# Mutations in a helical minibinder against UPF0235 protein CL472_11955

The target, UPF0235 protein CL472_11955 from an Acidobacteriota bacterium, is modelled as: MRVNVDPRDLEILDGPKGAALSVRVVPRAGRSKLSGIRQGALLVHLAAAPVKGAANQVLTLLLSTVLDVPRTRVRVISGEHARQKRLMIEGLSAAEVARRLVAAL

The starting design is a minibinder of 94 residues: LRELLRRLREARRRVDEAEDEEDEDRRYDEEADLFEELIERARGSEEDVEAAARVARGDREFYARYLGGLLLYLYLSGDREFYRRVREALRRAA

Modelled complex:
């Protein structure tokens, strides 16, 4: 049985200002990391204080670091209070986002 | 303050014991409400910040989850004054 991370399994959509990415958050992790792809969404474990908004801050910090873009270019555009979220990555194409994310997995 | 910290530790334990994601989310929201109450008390009381820091000295997991995470949250939010107060309290308790 093979376990692979295939960038084609990741739902990333090009838009006029960048790429929109689906993310599934697993809170209360011991450390923050990219953990694979689940049903089209990037699976991410987050270690954040239980404060409203903290998980999103940690998420955007993590992704901006992995994607090598300023943190202000990574924004939660839906699911602000949910485990399933969509993020906008400004200034990168969907293909480039996928390449960088897979490289970090 | 001691009672709130005790309730917070119990709420954390309840999250760890959740049966499914919906239950976990509900319990996590309860934990978050308690921690936000602690934050509001600490904003108004330097003594409470110092007390929480002393608890964190003896409880690495408490520190990592709550005070360490709070420092990161405050830093990223630009809340410089409260960030400094918490950081100094943790430094003094070490």

The site consists largely of loops. On the target, Arg24, Arg28 and Arg83 supply positive charge, a nonpolar loop stretch runs from Ala47 to Val51 before reaching Lys52, and Ala54, Gln57 and Leu61 form a helical surface. The binder approaches with helices 1, 2 and 4.

All structures and binding outcomes are computational estimates, and none has been measured. Every mutation is in the binder, and each mutant is compared with the baseline, the best design up to that point.

## Tyr28 to Gly

Mutating Tyr28 to Gly in helix 2 gives a predicted loss. The tyrosine rests against target Arg28 and Pro50, whereas the mutant cannot be placed reliably. Glycine removes that packing surface and may also loosen the helix.

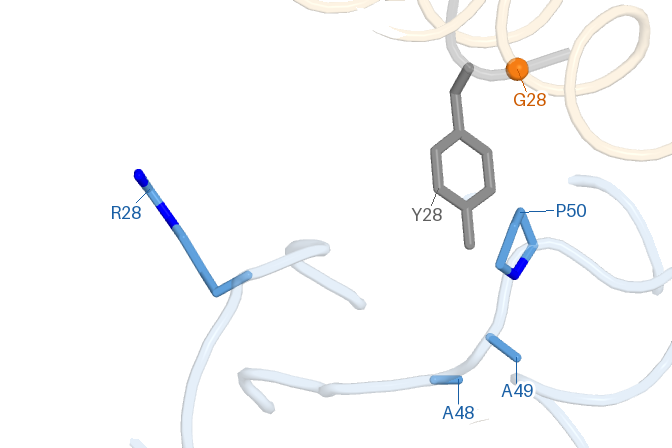
Binder Tyr28 to Gly beside target Arg28 and Pro50, with the old side chain in gray, the new residue in orange and the target in blue. The close-ups each come from a single predicted structure, whose polar contacts are dashed; the discussion ignores those that don't recur across predictions.

## Gly69 to Pro

Gly69 to Pro, in helix 4, yields a predicted gain and enters the baseline. Glycine only grazes target Ala49, while proline packs against both Ala48 and Ala49. Its compact ring probably suits these small nonpolar residues. Elsewhere, binder Glu21 gains a salt bridge to target Arg83, and binder Leu76 loses a backbone hydrogen bond to target Arg71.

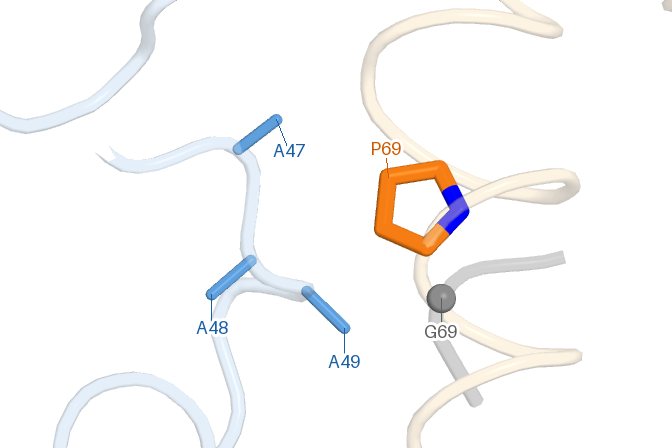
Binder Gly69 to Pro beside target Ala47, Ala48 and Ala49.

## Glu21 to Tyr, Phe35 to Leu and Leu72 to Ala

Combining Glu21 to Tyr, Phe35 to Leu and Leu72 to Ala causes a large predicted loss. In the baseline's helix 2, Glu21 pairs with target Arg24 and Arg83, and Phe35 covers target Pro50 and Val51. Leu72, in helix 4, skims target Val58 and Leu61. The mutant's placement is uncertain, and either lost charge or reduced packing could be responsible.

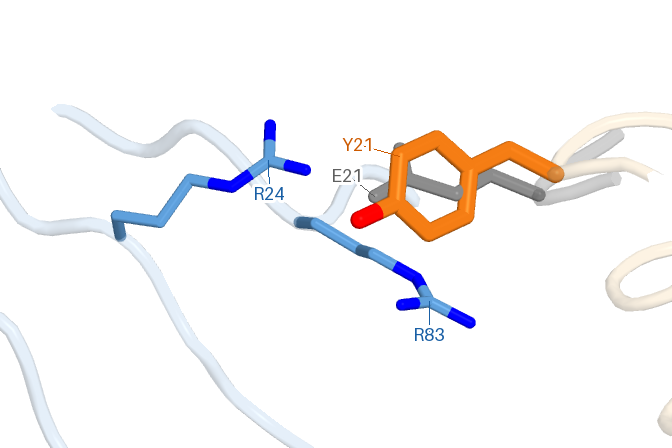
Binder Glu21 to Tyr, laid onto the earlier pose, beside target Arg24 and Arg83.

## Glu21 to Asp, Glu31 to Tyr and Pro69 to Gln

A large predicted loss follows Glu21 to Asp, Glu31 to Tyr and Pro69 to Gln. The shorter Asp21 keeps the salt bridge to target Arg83 but not Arg24. Tyr31 still meets target Pro50, and Gln69 lays a polar side chain over target Ala47 to Ala49. Binder Glu36 also loses its hydrogen bond to the backbone of target Lys52. These effects cannot be separated.

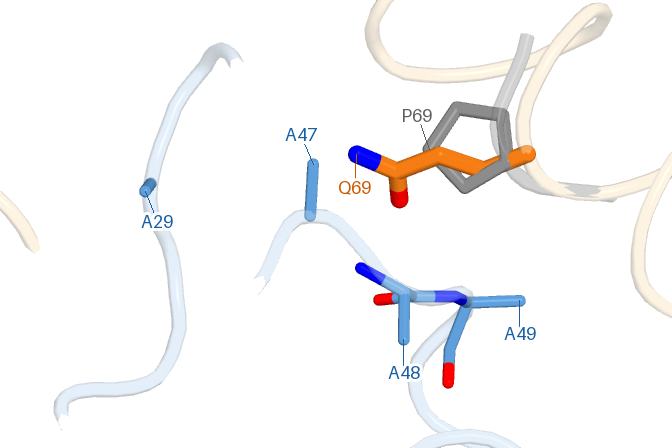
Binder Pro69 to Gln near target Ala29 and Ala47 to Ala49.

## Glu24 to Phe

Glu24 to Phe, in helix 2, produces a large predicted loss. Salt bridges to target Arg28 and Arg83 give way to packing against target Pro27 and Arg83, and binder Val15 and Tyr28 also stop packing against target Arg28. In this background, the ring apparently cannot repay the lost interactions.

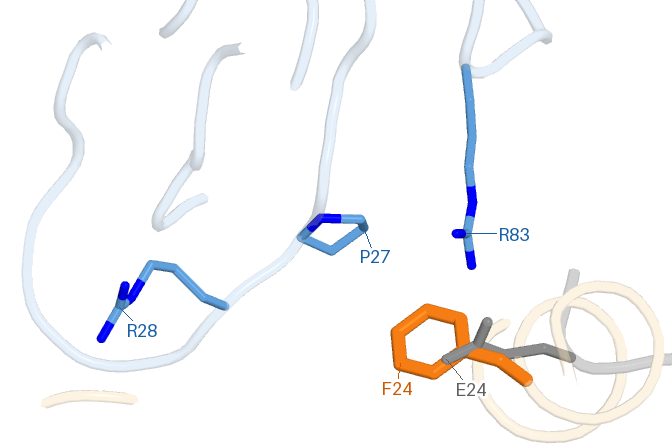
Binder Glu24 to Phe among target Pro27, Arg28 and Arg83.

## Arg12 to Phe, Glu24 to Phe and Arg65 to Phe

Together, Arg12 to Phe, Glu24 to Phe and Arg65 to Phe bring a predicted gain, and all three are kept. Phe12 gives helix 1 a new contact with target Arg28. In helix 4, Phe65 packs against that same arginine without the positive charge of Arg65. Phe24 makes the same trade as it does alone, so the rescue lies with one or both of the other mutations, plausibly through aromatic packing and reduced repulsion.

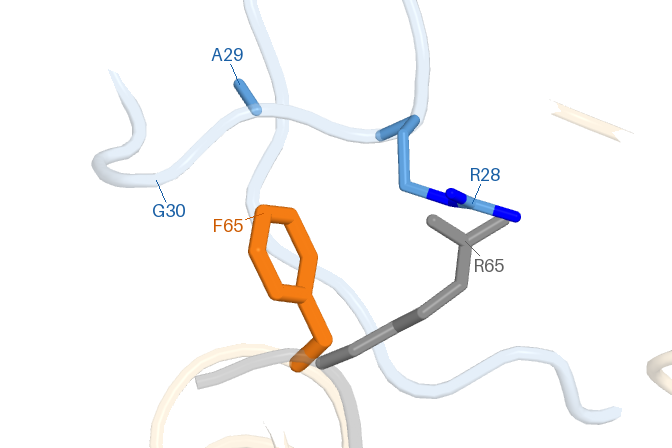
Binder Arg65 to Phe beside target Arg28, Ala29 and Gly30.

## Ala32 to Phe

Ala32 to Phe results in a predicted loss. This helix 2 alanine touches target Pro50, and the ring additionally reaches Val51 and Lys52. The added contacts do not explain the outcome, although the position may be too tight for a bulky residue.

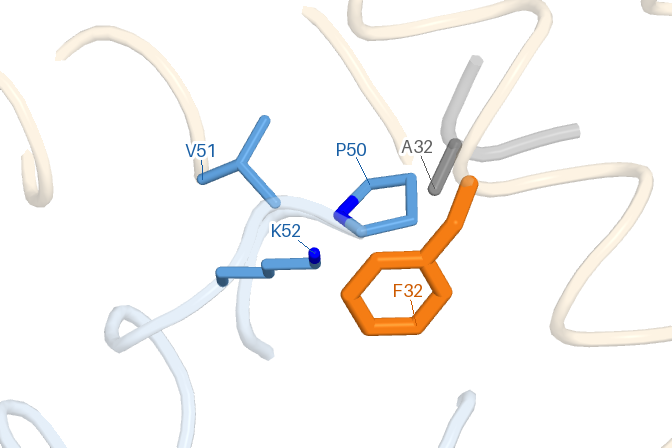
Binder Ala32 to Phe against target Pro50, Val51 and Lys52.

## Leu4 to Val and Ala64 to Ile

The mutant with Leu4 to Val and Ala64 to Ile shows a predicted gain and becomes the baseline. Position 4, in helix 1, has no consistent target contact before or after, and Ile64, in helix 4, adds only a glancing touch on target Gly30. The contacts offer no clear explanation.

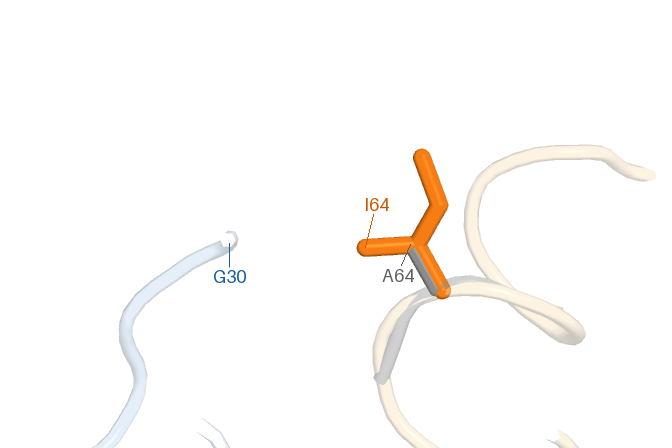
Binder Ala64 to Ile near target Gly30.

## Glu21 to Asp and Phe24 to Tyr

Pairing Glu21 to Asp with Phe24 to Tyr leads to a predicted loss. Asp21 retains the salt bridges to target Arg24 and Arg83 and adds a backbone hydrogen bond to the latter. Tyr24 stays against target Arg83 but leaves Pro27. That lost packing may matter, though neither mutation is tested alone.

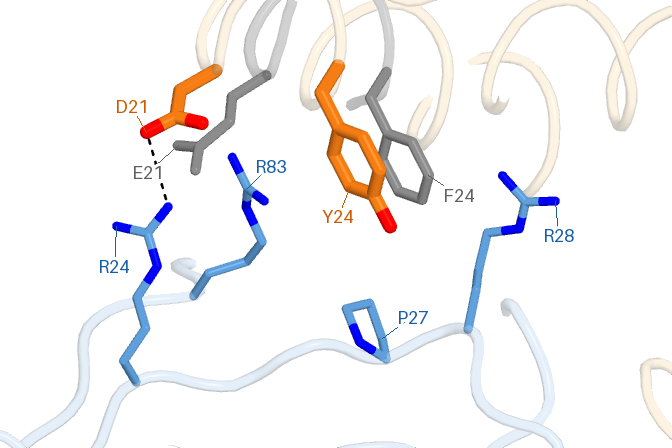
Binder Glu21 to Asp and Phe24 to Tyr with target Arg24, Pro27, Arg28 and Arg83.

## Glu21 to Lys and Glu36 to Leu

For Glu21 to Lys with Glu36 to Leu, the predicted loss is large. Neither new residue in helix 2 holds a lasting target contact. Lysine forfeits the salt bridges to target Arg24 and Arg83. Leucine loses the packing against target Val51, and its side chain cannot hydrogen bond to the backbone of target Lys52.

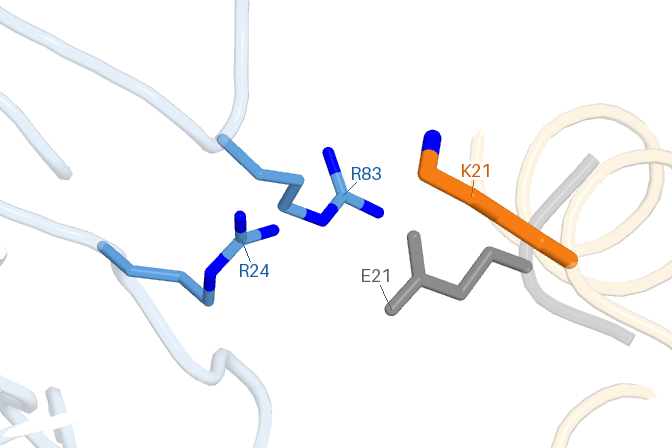
Binder Glu21 to Lys near target Arg24 and Arg83.

## Phe35 to Leu and Leu76 to Glu

Phe35 to Leu and Leu76 to Glu jointly give a large predicted loss, with no dependable binding arrangement. The first removes the ring over target Pro50 and Val51. The second puts a charge where helix 4 meets target Gln57 and Leu61, a surface that probably prefers a nonpolar partner.

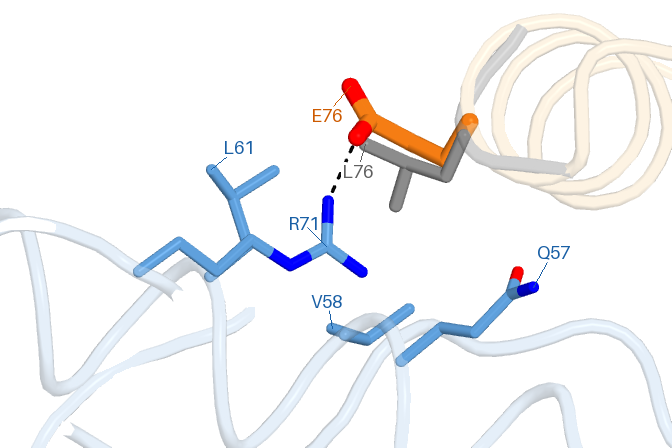
Binder Leu76 to Glu with target Gln57, Val58, Leu61 and Arg71.

## Phe24 to Val, Glu31 to Asp and Tyr73 to Met

The combination of Phe24 to Val, Glu31 to Asp and Tyr73 to Met incurs a large predicted loss. In the baseline, Phe24 contacts target Pro27 and Arg83, Glu31 now pairs with target Arg28, and Tyr73 extends from helix 4 across target Val51, Ala54 and Gln57. The smaller replacements may fall short of these partners, but the modelled complex is too uncertain to tell.

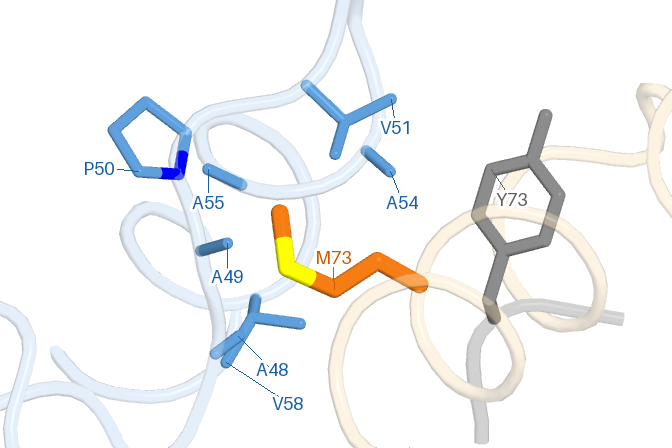
Binder Tyr73 to Met near target Pro50, Val51, Ala54 and Val58.

## Glu21 to Ser, Glu31 to Leu and Leu72 to Pro

Introducing Glu21 to Ser, Glu31 to Leu and Leu72 to Pro brings a large predicted loss, and no convincing complex emerges. The mutant lacks two acids that between them pair with target Arg24, Arg28 and Arg83. Although Leu72 hardly touches the target, proline there could distort helix 4.

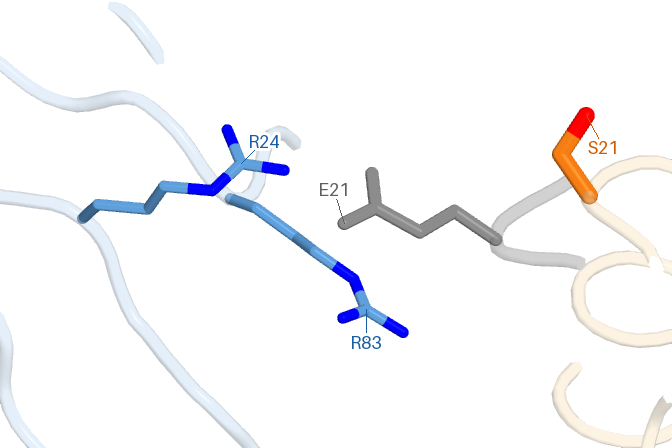
Binder Glu21 to Ser, superimposed on the earlier pose, near target Arg24 and Arg83.

## Leu76 to Tyr

A predicted loss accompanies Leu76 to Tyr. Tyrosine preserves the packing against target Gln57 and Leu61 and extends to Arg71, so missing contacts do not account for the result. Leucine may simply fit this helical surface better.

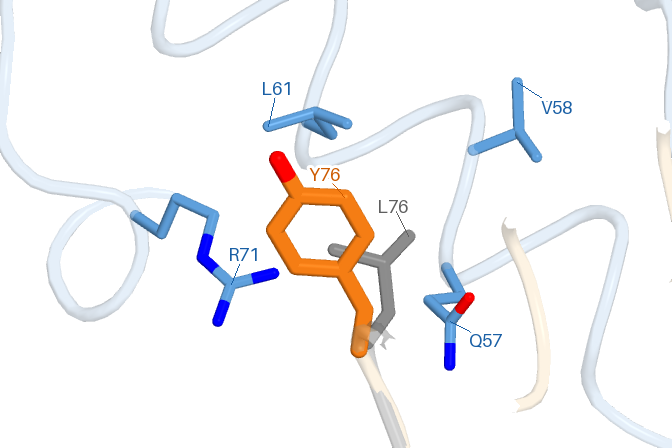
Binder Leu76 to Tyr beside target Gln57, Val58, Leu61 and Arg71.

## Phe12 to Ala, Asp16 to Arg and Phe24 to Tyr

With Phe12 to Ala, Asp16 to Arg and Phe24 to Tyr, the design suffers a large predicted loss. In helix 1, Ala12 scarcely reaches target Arg28, and Arg16 replaces a salt bridge to it with a presumably repulsive like charge. Tyr24 keeps its contacts with target Pro27 and Arg83, but the binder shifts and its Phe35 leaves target Pro50.

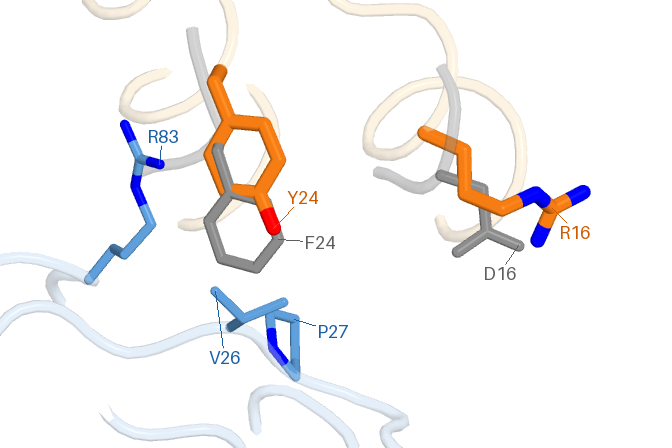
Binder Phe24 to Tyr and Asp16 to Arg, with the old binder laid onto the new pose, near target Val26, Pro27 and Arg83.

## Val15 to Ala, Gly68 to Arg and Arg80 to Tyr

Val15 to Ala, Gly68 to Arg and Arg80 to Tyr deliver a predicted gain and are carried forward. From helix 4, Arg68 hydrogen bonds to the backbone of target Gly30, whereas Gly68 has no stable contact. Ala15 largely gives up helix 1 packing that valine makes against target Arg28, and position 80, in helix 5, remains outside the interface. Binder Phe24 loses contact with target Arg83. The new hydrogen bond is a plausible contributor, but its effect is not isolated.

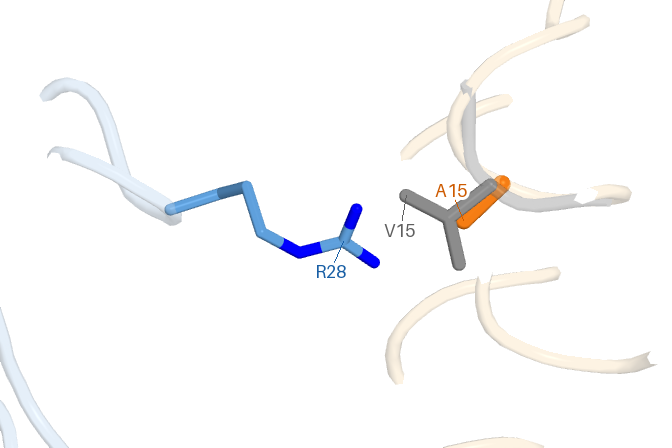
Binder Val15 to Ala beside target Arg28.

## Glu31 to Asp, Pro69 to Ala and Leu76 to Phe

Mutating Glu31 to Asp, Pro69 to Ala and Leu76 to Phe produces a large predicted loss and leaves the binder's position unresolved. Asp31 may reach target Arg28 less easily, Ala69 offers less surface to target Ala48 and Ala49, and Phe76 may crowd target Gln57 and Leu61.

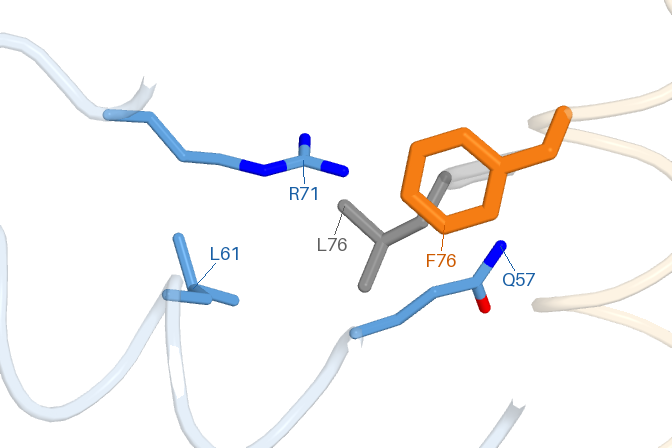
Binder Leu76 to Phe, overlaid on the earlier pose, with target Gln57, Leu61 and Arg71.

## Phe12 to Trp, Phe35 to Trp and Phe65 to Gln

The outcome of Phe12 to Trp, Phe35 to Trp and Phe65 to Gln is a large predicted loss. In the baseline, Phe12 and Phe65 both lie against target Arg28, and Phe35 covers target Pro50 and Val51. Tryptophan may be too bulky and glutamine too polar, but there is no trustworthy model of the complex to distinguish these causes.

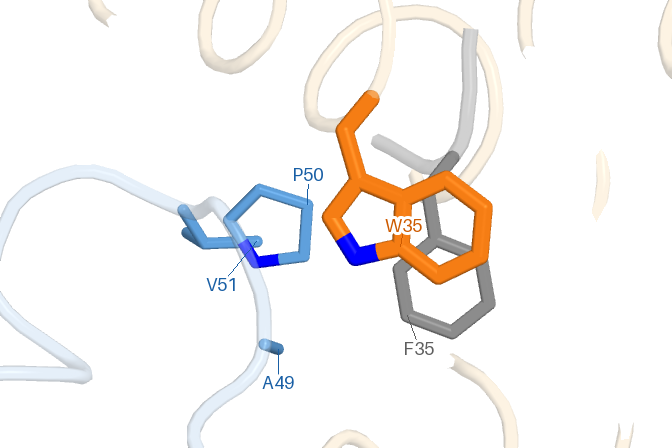
Binder Phe35 to Trp beside target Ala49, Pro50 and Val51.

## The resulting design

The best design combines Leu4 to Val, Arg12 to Phe, Val15 to Ala, Glu24 to Phe, Ala64 to Ile, Arg65 to Phe, Gly68 to Arg, Gly69 to Pro and Arg80 to Tyr. It shows a large predicted gain over the start, with a confidently modelled interface.

Its sequence is: LREVLRRLREAFRRADEAEDEEDFDRRYDEEADLFEELIERARGSEEDVEAAARVARGDREFYIFYLRPLLLYLYLSGDYEFYRRVREALRRAA

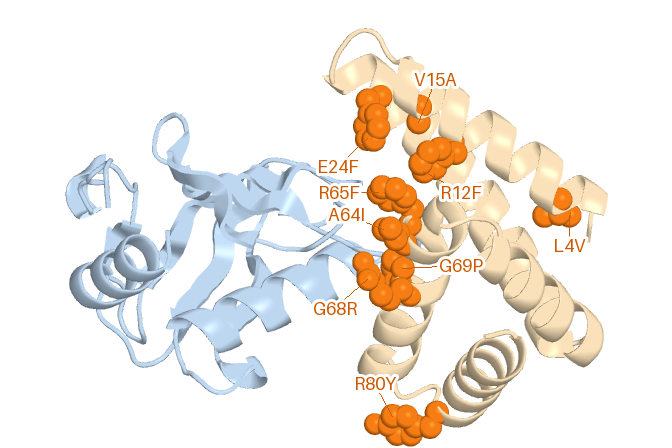
The final complex, with the target in pale blue, the binder in pale orange and side chains that differ from the start as orange spheres.

## What the predictions favor

Around the target's arginines, the predictions favor a mixture of acids and aromatic rings. Binder Asp16 and Glu31 pair with target Arg28, while binder Glu21 and Asp25 pair with target Arg83, and Glu21 also reaches target Arg24. Binder Phe12, Phe24, Tyr28 and Phe65 pack around target Arg28, although Phe24 is accepted only alongside the phenylalanines at 12 and 65.

Along the target's nonpolar loop, the favored binder places compact residues at Ala32 and Pro69 and rings at Tyr28, Phe35, Tyr66 and Tyr73. Binder Leu76 and Ser77 continue the interface onto the target helix, through packing and a hydrogen bond respectively. Long polar side chains at binder Glu36 and Arg68 hydrogen bond to the target backbone.

Single mutations argue against removing the ring at binder position 28 or placing aromatic bulk at 32 or 76, even when it adds contacts. Less directly, combined mutations argue against shortening or removing the acids at 21 and 31, and against positive charge at 16 or 21, where the binder faces the target's arginines.